# Arginines, Aromatics and an Acidic Edge: Editing a Minibinder Against a Condensin Subunit Domain

The site studied here poses two chemical problems side by side. One part is crowded with acidic side chains, which call for positive charge; the other exposes aromatic and sulfur-containing side chains, which call for close nonpolar contact. A small helical binder must satisfy both at once. The target is the condensin complex subunit 1 C-terminal domain-containing protein, from a eukaryote, and the binder is a 67-residue minibinder. All structures and binding outcomes below are computed from models, not measured, and await experimental test.

Target sequence: MDPLTVGLVHPDGSAILIASENNDVDDDEVLLAMAEELGVFIPYVGGVEYAHVLLPPLETLCSVEETCVRDKAVESLCHIGAQMRESNLVDWFAPLVKRLAAGEWFTSRVSSCGLFHIAYPRAPDQLKAELRSMYSQFCQDDMPMVRRAAALNLGKFAATIEPNQLKTDILSLRTVALSFGQYN

Starting binder sequence: MLTEAEKRKARRLGLSDAEYKRDKKAFAKELREKRDSGEISEDEFQQKLGKLYDGLDEKFEEFVRSR

Predicted structure:
Amino acid sequence: MDPLTVGLVHPDGSAILIASENNDVDDDEVLLAMAEELGVFIPYVGGVEYAHVLLPPLETLCSVEETCVRDKAVESLCHIGAQMRESNLVDWFAPLVKRLAAGEWFTSRVSSCGLFHIAYPRAPDQLKAELRSMYSQFCQDDMPMVRRAAALNLGKFAATIEPNQLKTDILSLRTVALSFGQYN
Amino acid sequence: MLTEAEKRKARRLGLSDAEYKRDKKAFAKELREKRDSGEISEDEFQQKLGKLYDGLDEKFEEFVRSR
Repeated sequence: MDPLTVGLVHPDGSAILIASENNDVDDDEVLLAMAEELGVFIPYVGGVEYAHVLLPPLETLCSVEETCVRDKAVESLCHIGAQMRESNLVDWFAPLVKRLAAGEWFTSRVSSCGLFHIAYPRAPDQLKAELRSMYSQFCQDDMPMVRRAAALNLGKFAATIEPNQLKTDILSLRTVALSFGQYN
Repeated sequence: MLTEAEKRKARRLGLSDAEYKRDKKAFAKELREKRDSGEISEDEFQQKLGKLYDGLDEKFEEFVRSR
């Protein structure tokens, strides 16, 4: 595997496109490759115990404007998160999901919708309740792209939720999500 | 790399994927300039940008045809 090339990444995520040397057309291809490579990089950081070092660059990539880059970053985070031990998931992965979910940029919130099914099954009860509450808020998010992302990811998230919690929390979410088809 | 919705719109507009991506970035730059000047609010900017990246922005089609 070739070494990972580290590009310039702004904290707000909007300037990720500056990672390319000289060609604006190729910037998202470089970011896409970076998102993909990070998803398989656990052996190169010392194994699953150190997987958390891969999270910050992927969190940044989850906020970029290009949809294909964000989708790949979410996919890679899902692969990494599924391998993390519970303590690291609670200490590193769940806080990442919460930061994206609270993001001022709609792209961050869109990306977070695809991560809840990874964080939820192994979370302690208090964190599980927080995740359900945050997901419920997405169904009423001001941005239609976020409501659409919540609807698209609801099935896989709901599949991880305890049946008794589905009756009280998720039926409300399903009703709101089903109404999104009339929005433009 | 374009989404499937964007690829369909590119074909309808007679653009290659590369041409579509180039025009999309130019249009996004115009939206940022309008936000920075105060012509549109931050909320308006994010809604228009999201529509652009979902392939749903009708003003983008006008922008492409004007070039």

On the target, the acidic part includes D24, D26, D28, E29, E65 and E66, and the nonpolar part includes W105, F106, M143 and M145. In the starting model, binder helix 2 faces the acids: K21 pairs with D28, K24 with E66 and R32 with E65. Binder helix 3 covers the rest, with F45 against W105, Q46 hydrogen-bonded through its side chain to the backbone of E104 and F106, L49 against E65 and F106, and Y53 hydrogen-bonded to E65. Each design below is compared with the parent sequence, the best found so far.

## 1. K24R + R32A + Y53G

This design edits two helix 2 positions and one on helix 3. It is far inferior to the parent sequence by the score, and none of its edits is kept. In the parent, binder K24 and R32 form salt bridges with target E66 and E65, while Y53 hydrogen-bonds to E65 and touches E66. The edited binder has no reliably modeled placement, so its new contacts cannot be read. One likely factor is R32A, since alanine has no charge to offer E65.

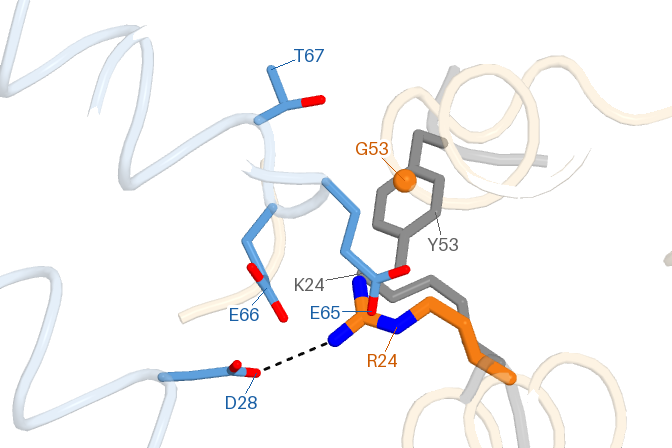
Close-up of Y53G + K24R near target D28, E65, E66 and T67, with the old side chains in gray, the new ones in orange and the target's in blue. Throughout, dashed lines are the polar contacts of just the one model drawn; the text goes by what most predictions agree on, which may be fewer bonds.

## 2. R35Q + F45E + D54L

Here one edit falls on helix 2 and two on helix 3. The design is predicted to bind worse, and the parent sequence stands. Binder F45 lies against target W105, D54 only grazes M145 and R148, and R35 has no steady partner. Again the model does not settle on a trustworthy arrangement. The loss may owe something to F45E, which puts a charged side chain where an aromatic one met W105.

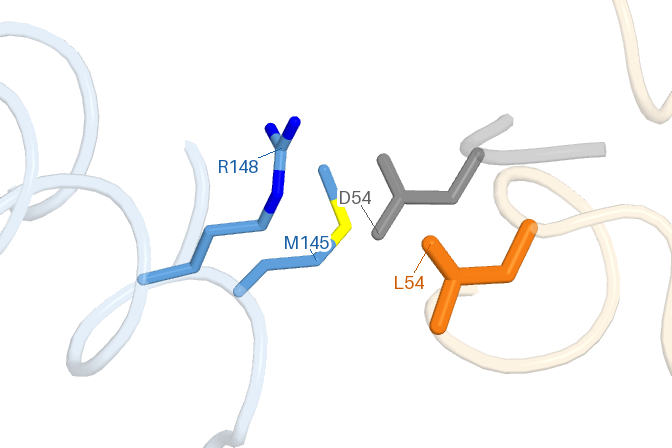
Close-up of D54L with target residues M145 and R148.

## 3. L2I + K25Y

This design edits the N-terminal loop and helix 2. Its predicted binding is essentially unchanged, and the parent sequence is retained. Binder L2 touches target C68 lightly; I2 does the same and also brushes E66. K25 has only loose contact with D24 and D27, whereas Y25 settles against V25. Perhaps the ring's nonpolar contact offsets the lost positive charge.

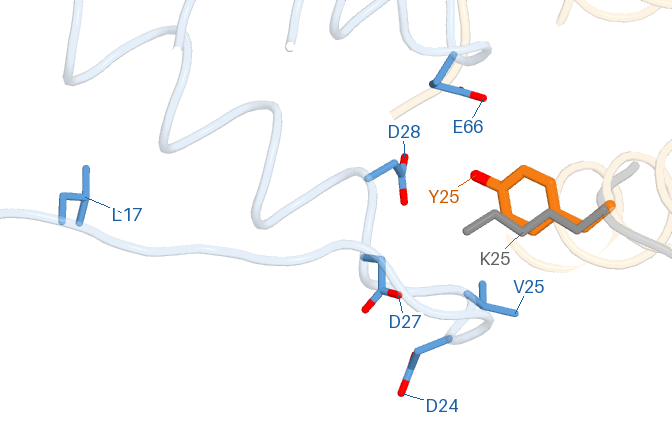
Close-up of K25Y among target residues L17, D24, V25, D27, D28 and E66.

## 4. R22Q + Q47I + G50F

One edit is on helix 2 and two are on helix 3. By the score, the design is inferior to the parent sequence, which remains in place. Yet the modeled contacts mostly grow: binder Q22 sits more firmly against target V25, I47 against M143 and P144, and F50 against F106 and M145, where G50 had made only slight contact. The one recorded loss is Q46's contact with M143. These contacts do not explain the poorer result.

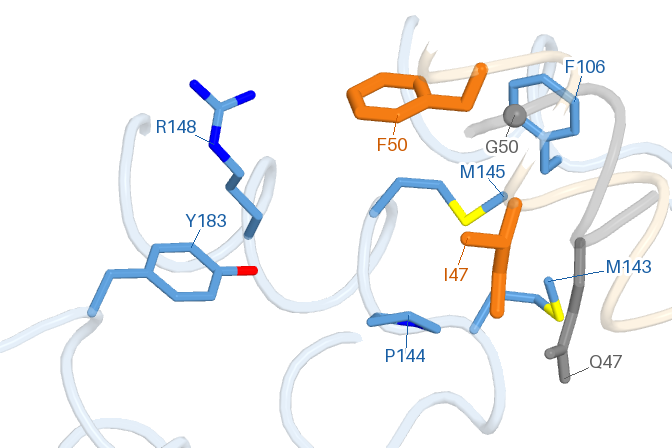
Close-up of Q47I + G50F with target residues F106, M143, P144, M145, R148 and Y183.

## 5. K21R + D54E

This design pairs an edit on helix 2 with one on helix 3. Predicted binding is improved, and both edits enter the parent sequence. Binder K21 had a salt bridge with target D28 and a side-chain hydrogen bond to the backbone of V25; R21 keeps only its contact with V25. D54 merely grazed M145 and R148, while E54 rests squarely against M145. Glutamate's extra length may help it reach, though the two edits are not separated.

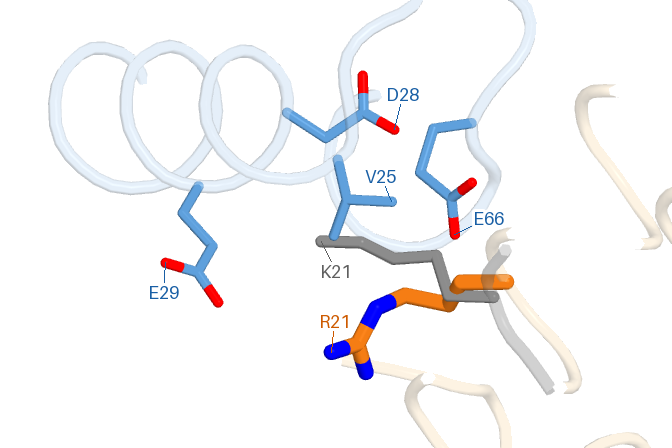
Close-up of K21R with target residues V25, D28, E29 and E66.

## 6. E6D + R32A + Y53F

The edits span all three binder helices. The design is predicted to bind much worse, and the parent sequence is unaltered. Binder E6 lies near target E66, a pairing of like charges that E6D would not remove. R32 bridges to E65. Y53 hydrogen-bonds to E65, touches E66 and makes a backbone hydrogen bond to T67. The new placement is too uncertain to interpret, but losing R32's positive charge beside E65 is a plausible cause.

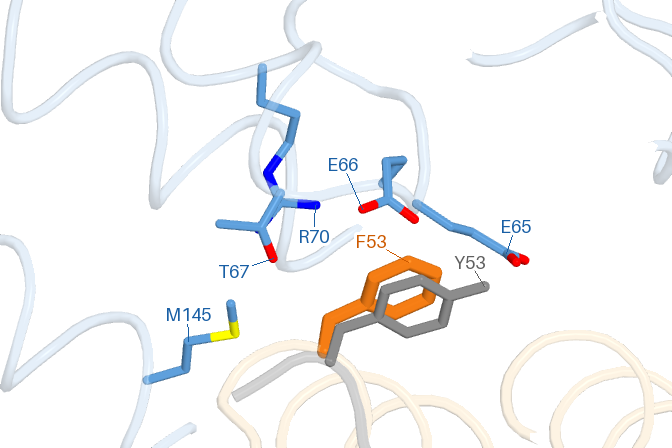
Close-up of Y53F, with the variant laid onto the earlier design's pose, near target E65, E66, T67, R70 and M145.

## 7. E6Q + G50Y + Y53N

This design edits helix 1 once and helix 3 twice. Predicted binding is greatly reduced, so nothing is carried forward. E6Q removes a negative charge close to target E66, which by itself might be expected to help. G50 lightly touches F106 and M145, and Y53 holds its contacts with E65, E66 and T67. No dependable pose emerges for the edited binder. The bulk of tyrosine at a glycine position may be hard to accommodate.

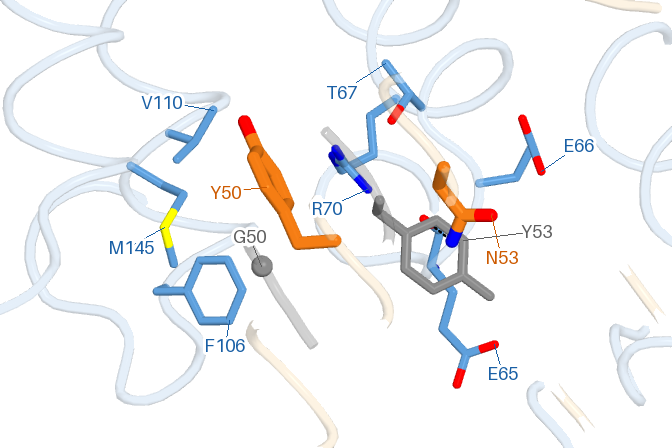
Close-up of Y53N + G50Y near target E65, E66, T67, R70, F106, V110 and M145.

## 8. T3S + G50P

An N-terminal loop edit joins one in the middle of helix 3. The design is far inferior by the score, and the parent sequence carries on. Binder T3 rests against target T67, and serine is a small, still polar replacement. G50 makes slight contact with F106 and M145. The model gives no firm placement after the edits. Proline often disrupts a helix, which makes G50P a reasonable suspect.

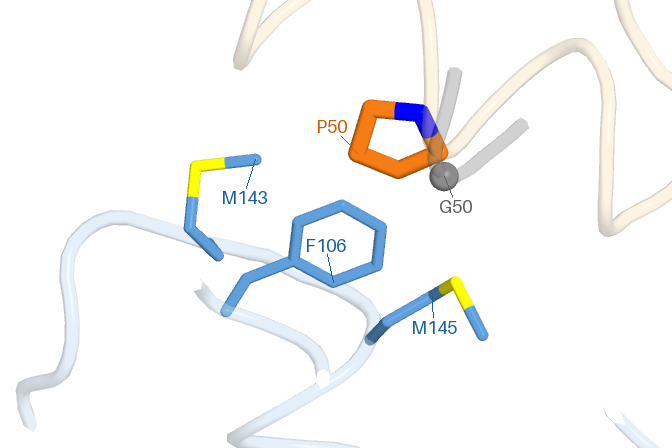
Close-up of G50P with target residues F106, M143 and M145.

## 9. L2I + K25F + L49A

The edits fall in the N-terminal loop, helix 2 and helix 3. This design is predicted to bind far worse, leaving the parent sequence as it was. Binder L2 only brushes target C68. K25 now forms a salt bridge with D28, which phenylalanine cannot do, and L49 lies against E65 and F106. With the new pose unresolved, the contributions cannot be divided. Alanine's smaller size probably leaves less contact at position 49.

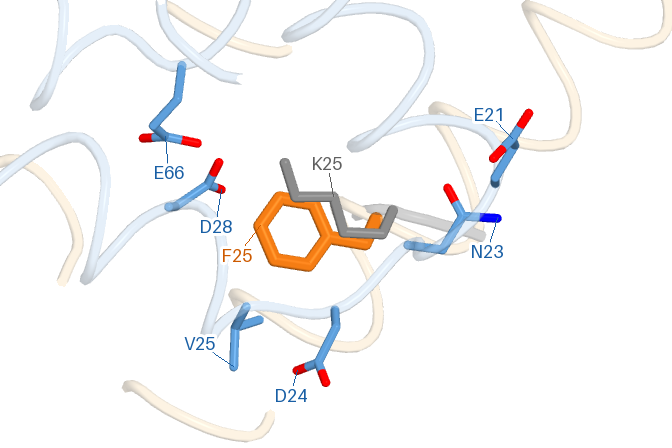
Close-up of K25F among target residues E21, N23, D24, V25, D28 and E66.

## 10. Q46S + L49E + G50P

Three neighboring helix 3 positions change together. Predicted binding drops steeply, and the parent sequence is kept. Binder Q46 hydrogen-bonds through its side chain to the backbone of target E104 and F106 and lies against W105 and F106. L49 covers E65 and F106, and G50 touches F106 and M145 lightly. The modeled position of the variant is not reliable. L49E probably adds repulsion, since it places a negative charge near E65.

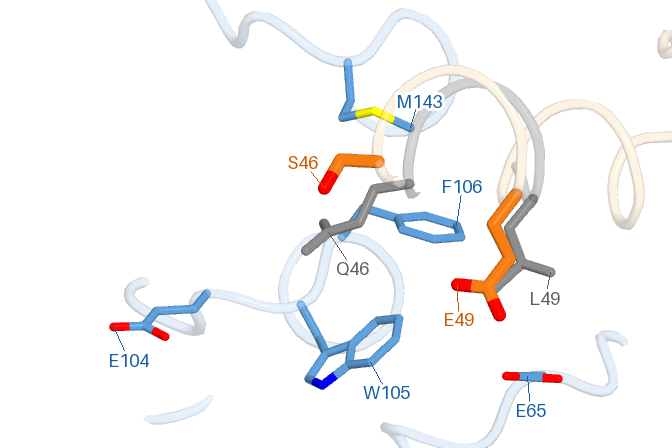
Close-up of Q46S + L49E, with the variant laid onto the earlier design's pose, near target E65, E104, W105, F106 and M143.

## 11. M1R + E42A + G50I

One edit is at the N-terminus and two are on helix 3. By the score the design is far inferior, and all three edits are dropped. Binder M1 sits against target D28, E29 and L32, E42 has a passing contact with W105, and G50 lies close to F106 and M145. Nothing definite can be said of the new contacts. Arginine's charge should suit D28 and E29, so the added bulk of G50I may be the greater burden.

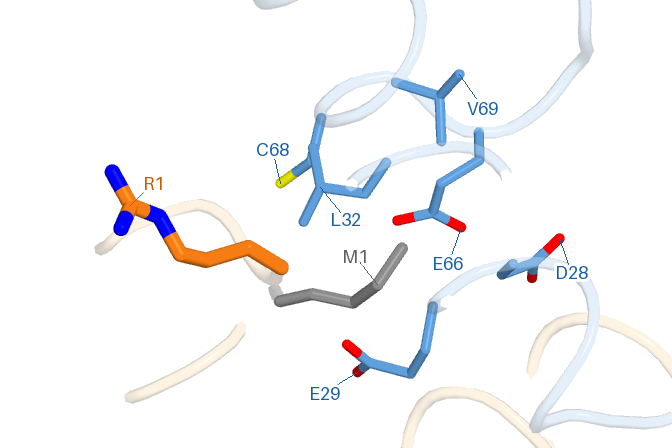
Close-up of M1R with target residues D28, E29, L32, E66, C68 and V69.

## 12. M1L + A18R + Q47H

This design edits the N-terminus, helix 2 and helix 3. It is predicted to bind better, and all three edits join the parent sequence. Binder L1 keeps M1's contacts with target D28, E29 and L32. A18 had no steady partner, but R18 lies against V25 and forms a salt bridge with D26. H47 keeps the contact with M143 and adds a side-chain hydrogen bond to the backbone of D142. K25 also gains contact with D24 and V25. Arginine's positive charge plausibly suits this acidic stretch, though no edit is isolated.

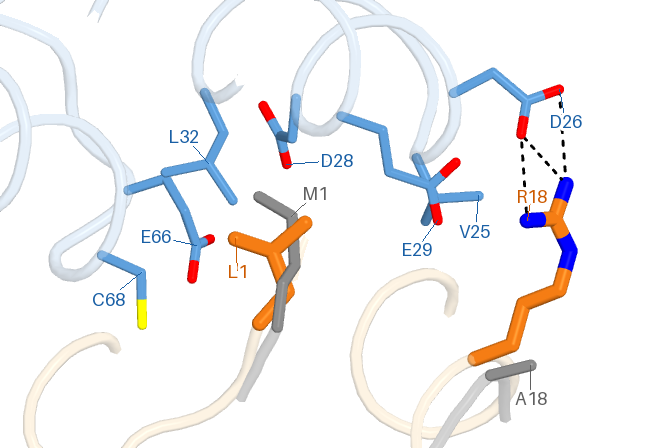
Close-up of M1L + A18R near target V25, D26, D28, E29, L32, E66 and C68.

## 13. L1M + L49M + Y53L

One edit restores the original N-terminal residue, and two alter helix 3. The design is superior by the score and becomes the parent sequence. Binder M1 now meets target C68 instead of D28, E29 and L32. M49 keeps L49's contacts with E65, W105 and F106. L53 gives up Y53's hydrogen bonds to E65 and T67 but gains contact with F106 and M145. Leucine's nonpolar side chain may suit those two residues. Elsewhere, binder D43 comes near D142, an unfavorable pairing of like charges, while E6 moves away from E66.

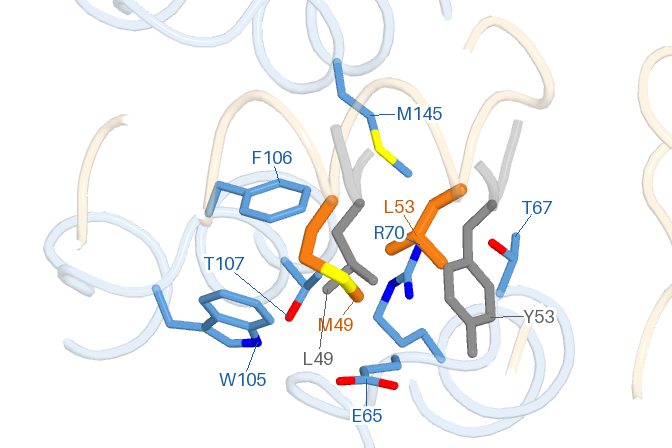
Close-up of Y53L + L49M among target residues E65, T67, R70, W105, F106, T107 and M145.

## 14. M1E + R22P + K51E

The edits touch the N-terminus, helix 2 and helix 3. Predicted binding is severely reduced, and the parent sequence is preserved. The whole binder shifts on the target. E1, P22 and E51 have no steady contacts; R18 loses V25 and its salt bridge with D26, and R21 loses V25. In partial exchange, binder R12 pairs with E29, and L13 meets D28 and E29. Proline within helix 2 may disturb the helix that presents R18 and R21.

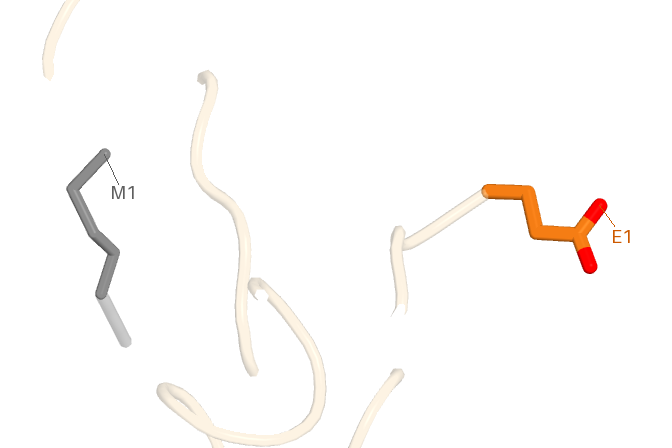
Close-up of M1E, with the old binder laid onto the new pose; no target residue is close enough to be drawn.

## 15. K25H + Q46M + H47V

This design changes one helix 2 residue and two on helix 3. It is predicted to bind much worse, so the parent sequence persists. Binder H25 replaces K25's salt bridge with target D28 by a hydrogen bond, adds a side-chain hydrogen bond to the backbone of N23, and loses V25. M46 keeps W105 but loses F106 and the hydrogen bonds to the backbone of E104 and F106. V47 loses the one to D142 and only skims M143. R18 does gain a salt bridge with E29, and D43 is no longer close to D142. The likely cost lies in the nonpolar side chains of M46 and V47, which cannot form hydrogen bonds.

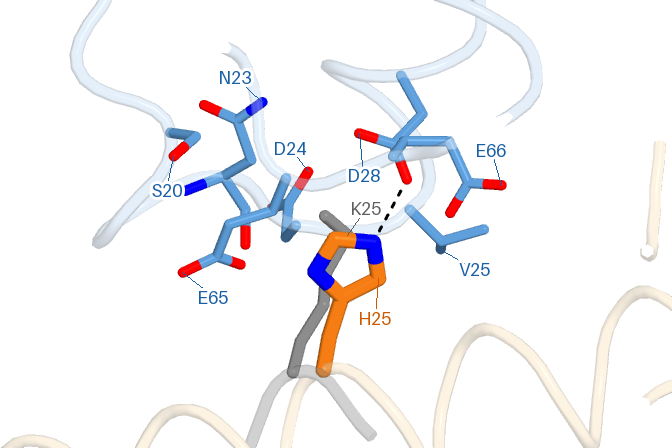
Close-up of K25H with target residues S20, N23, D24, V25, D28, E65 and E66.

## 16. M1L + E44Q

One edit is at the N-terminus and the other on helix 3. Predicted binding is about the same, and the parent sequence is not replaced. Binder L1 trades target C68 for D28, E29 and L32, while position 44 has no steady target contact before or after. E6 again lies near E66. Leucine and methionine are both nonpolar and similar in size, which may be why they appear interchangeable here.

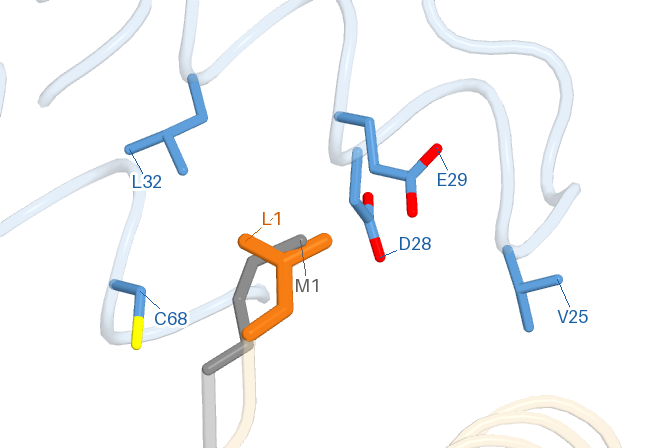
Close-up of M1L near target V25, D28, E29, L32 and C68.

## 17. M49F + L53W + L56F

Two helix 3 edits combine with one in the following loop. The design is far inferior by the score, and none of the edits is adopted. Binder F49 keeps M49's contacts with target E65, W105 and F106. W53 gains a side-chain hydrogen bond to the backbone of E65 but loses F106 and M145. F56 loses L56's faint contact with Y183 and N184, and K24 no longer pairs with E66. Tryptophan may simply be too large for the place leucine fills.

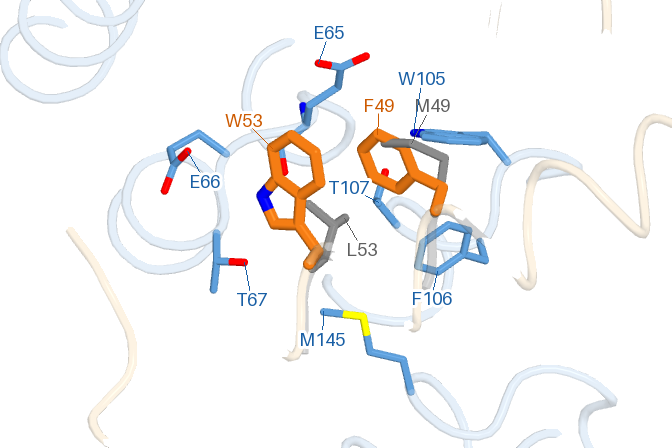
Close-up of L53W + M49F with target residues E65, E66, T67, W105, F106, T107 and M145.

## The best design and what this target wants

The best design is the one from section 13. It carries A18R + K21R + Q47H + L49M + Y53L + D54E relative to the start, and it is predicted to bind far better than the starting sequence, with a confidently modeled interface.

Final binder sequence: MLTEAEKRKARRLGLSDREYRRDKKAFAKELREKRDSGEISEDEFQHKMGKLLEGLDEKFEEFVRSR

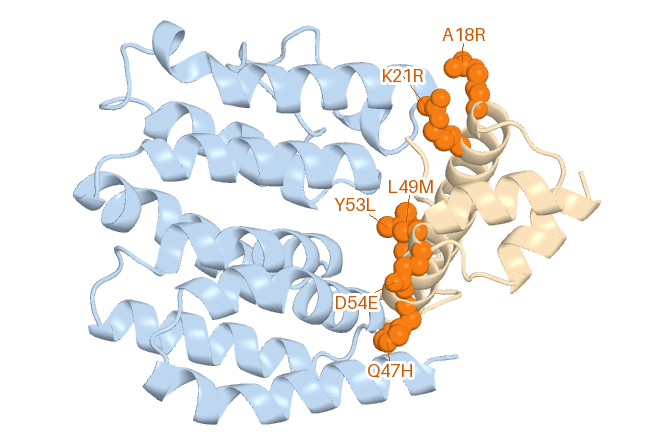
The whole final complex, with the target in pale blue, the binder in pale orange and the side chains that differ from the start as orange spheres.

Against the acidic part of the target, the predictions favor a row of positive charges on binder helix 2. In the final model R18 pairs with D26, R21 with E29, K24 with E66, K25 with D28 and R32 with E65. The support is uneven: R18 and R21 arrive in improved designs, and R32A appears in two poor ones, always with other edits. Position 25 is less clear, since tyrosine was neutral in the starting sequence, while phenylalanine and histidine came in later designs that scored far worse.

Against the nonpolar part, helix 3 appears to want an aromatic residue at 45 for W105, and side chains able to hydrogen-bond at 46 and 47 for the backbone of E104, F106 and D142. At 49 it favors a medium-sized nonpolar side chain, leucine or methionine; alanine, glutamate and phenylalanine all fall in poor designs. At 53 leucine accompanies an improvement, while glycine, asparagine, phenylalanine and tryptophan do not. Glutamate at 54 accompanies another. At position 1, methionine and leucine look equivalent.

The most consistent warning concerns G50: phenylalanine, tyrosine, isoleucine and proline there all accompany losses, so glycine is best left alone. The predictions also advise against proline inside the helices and added negative charge facing the target's acids. Because most edits were tested in groups, these are preferences to test singly, not settled rules.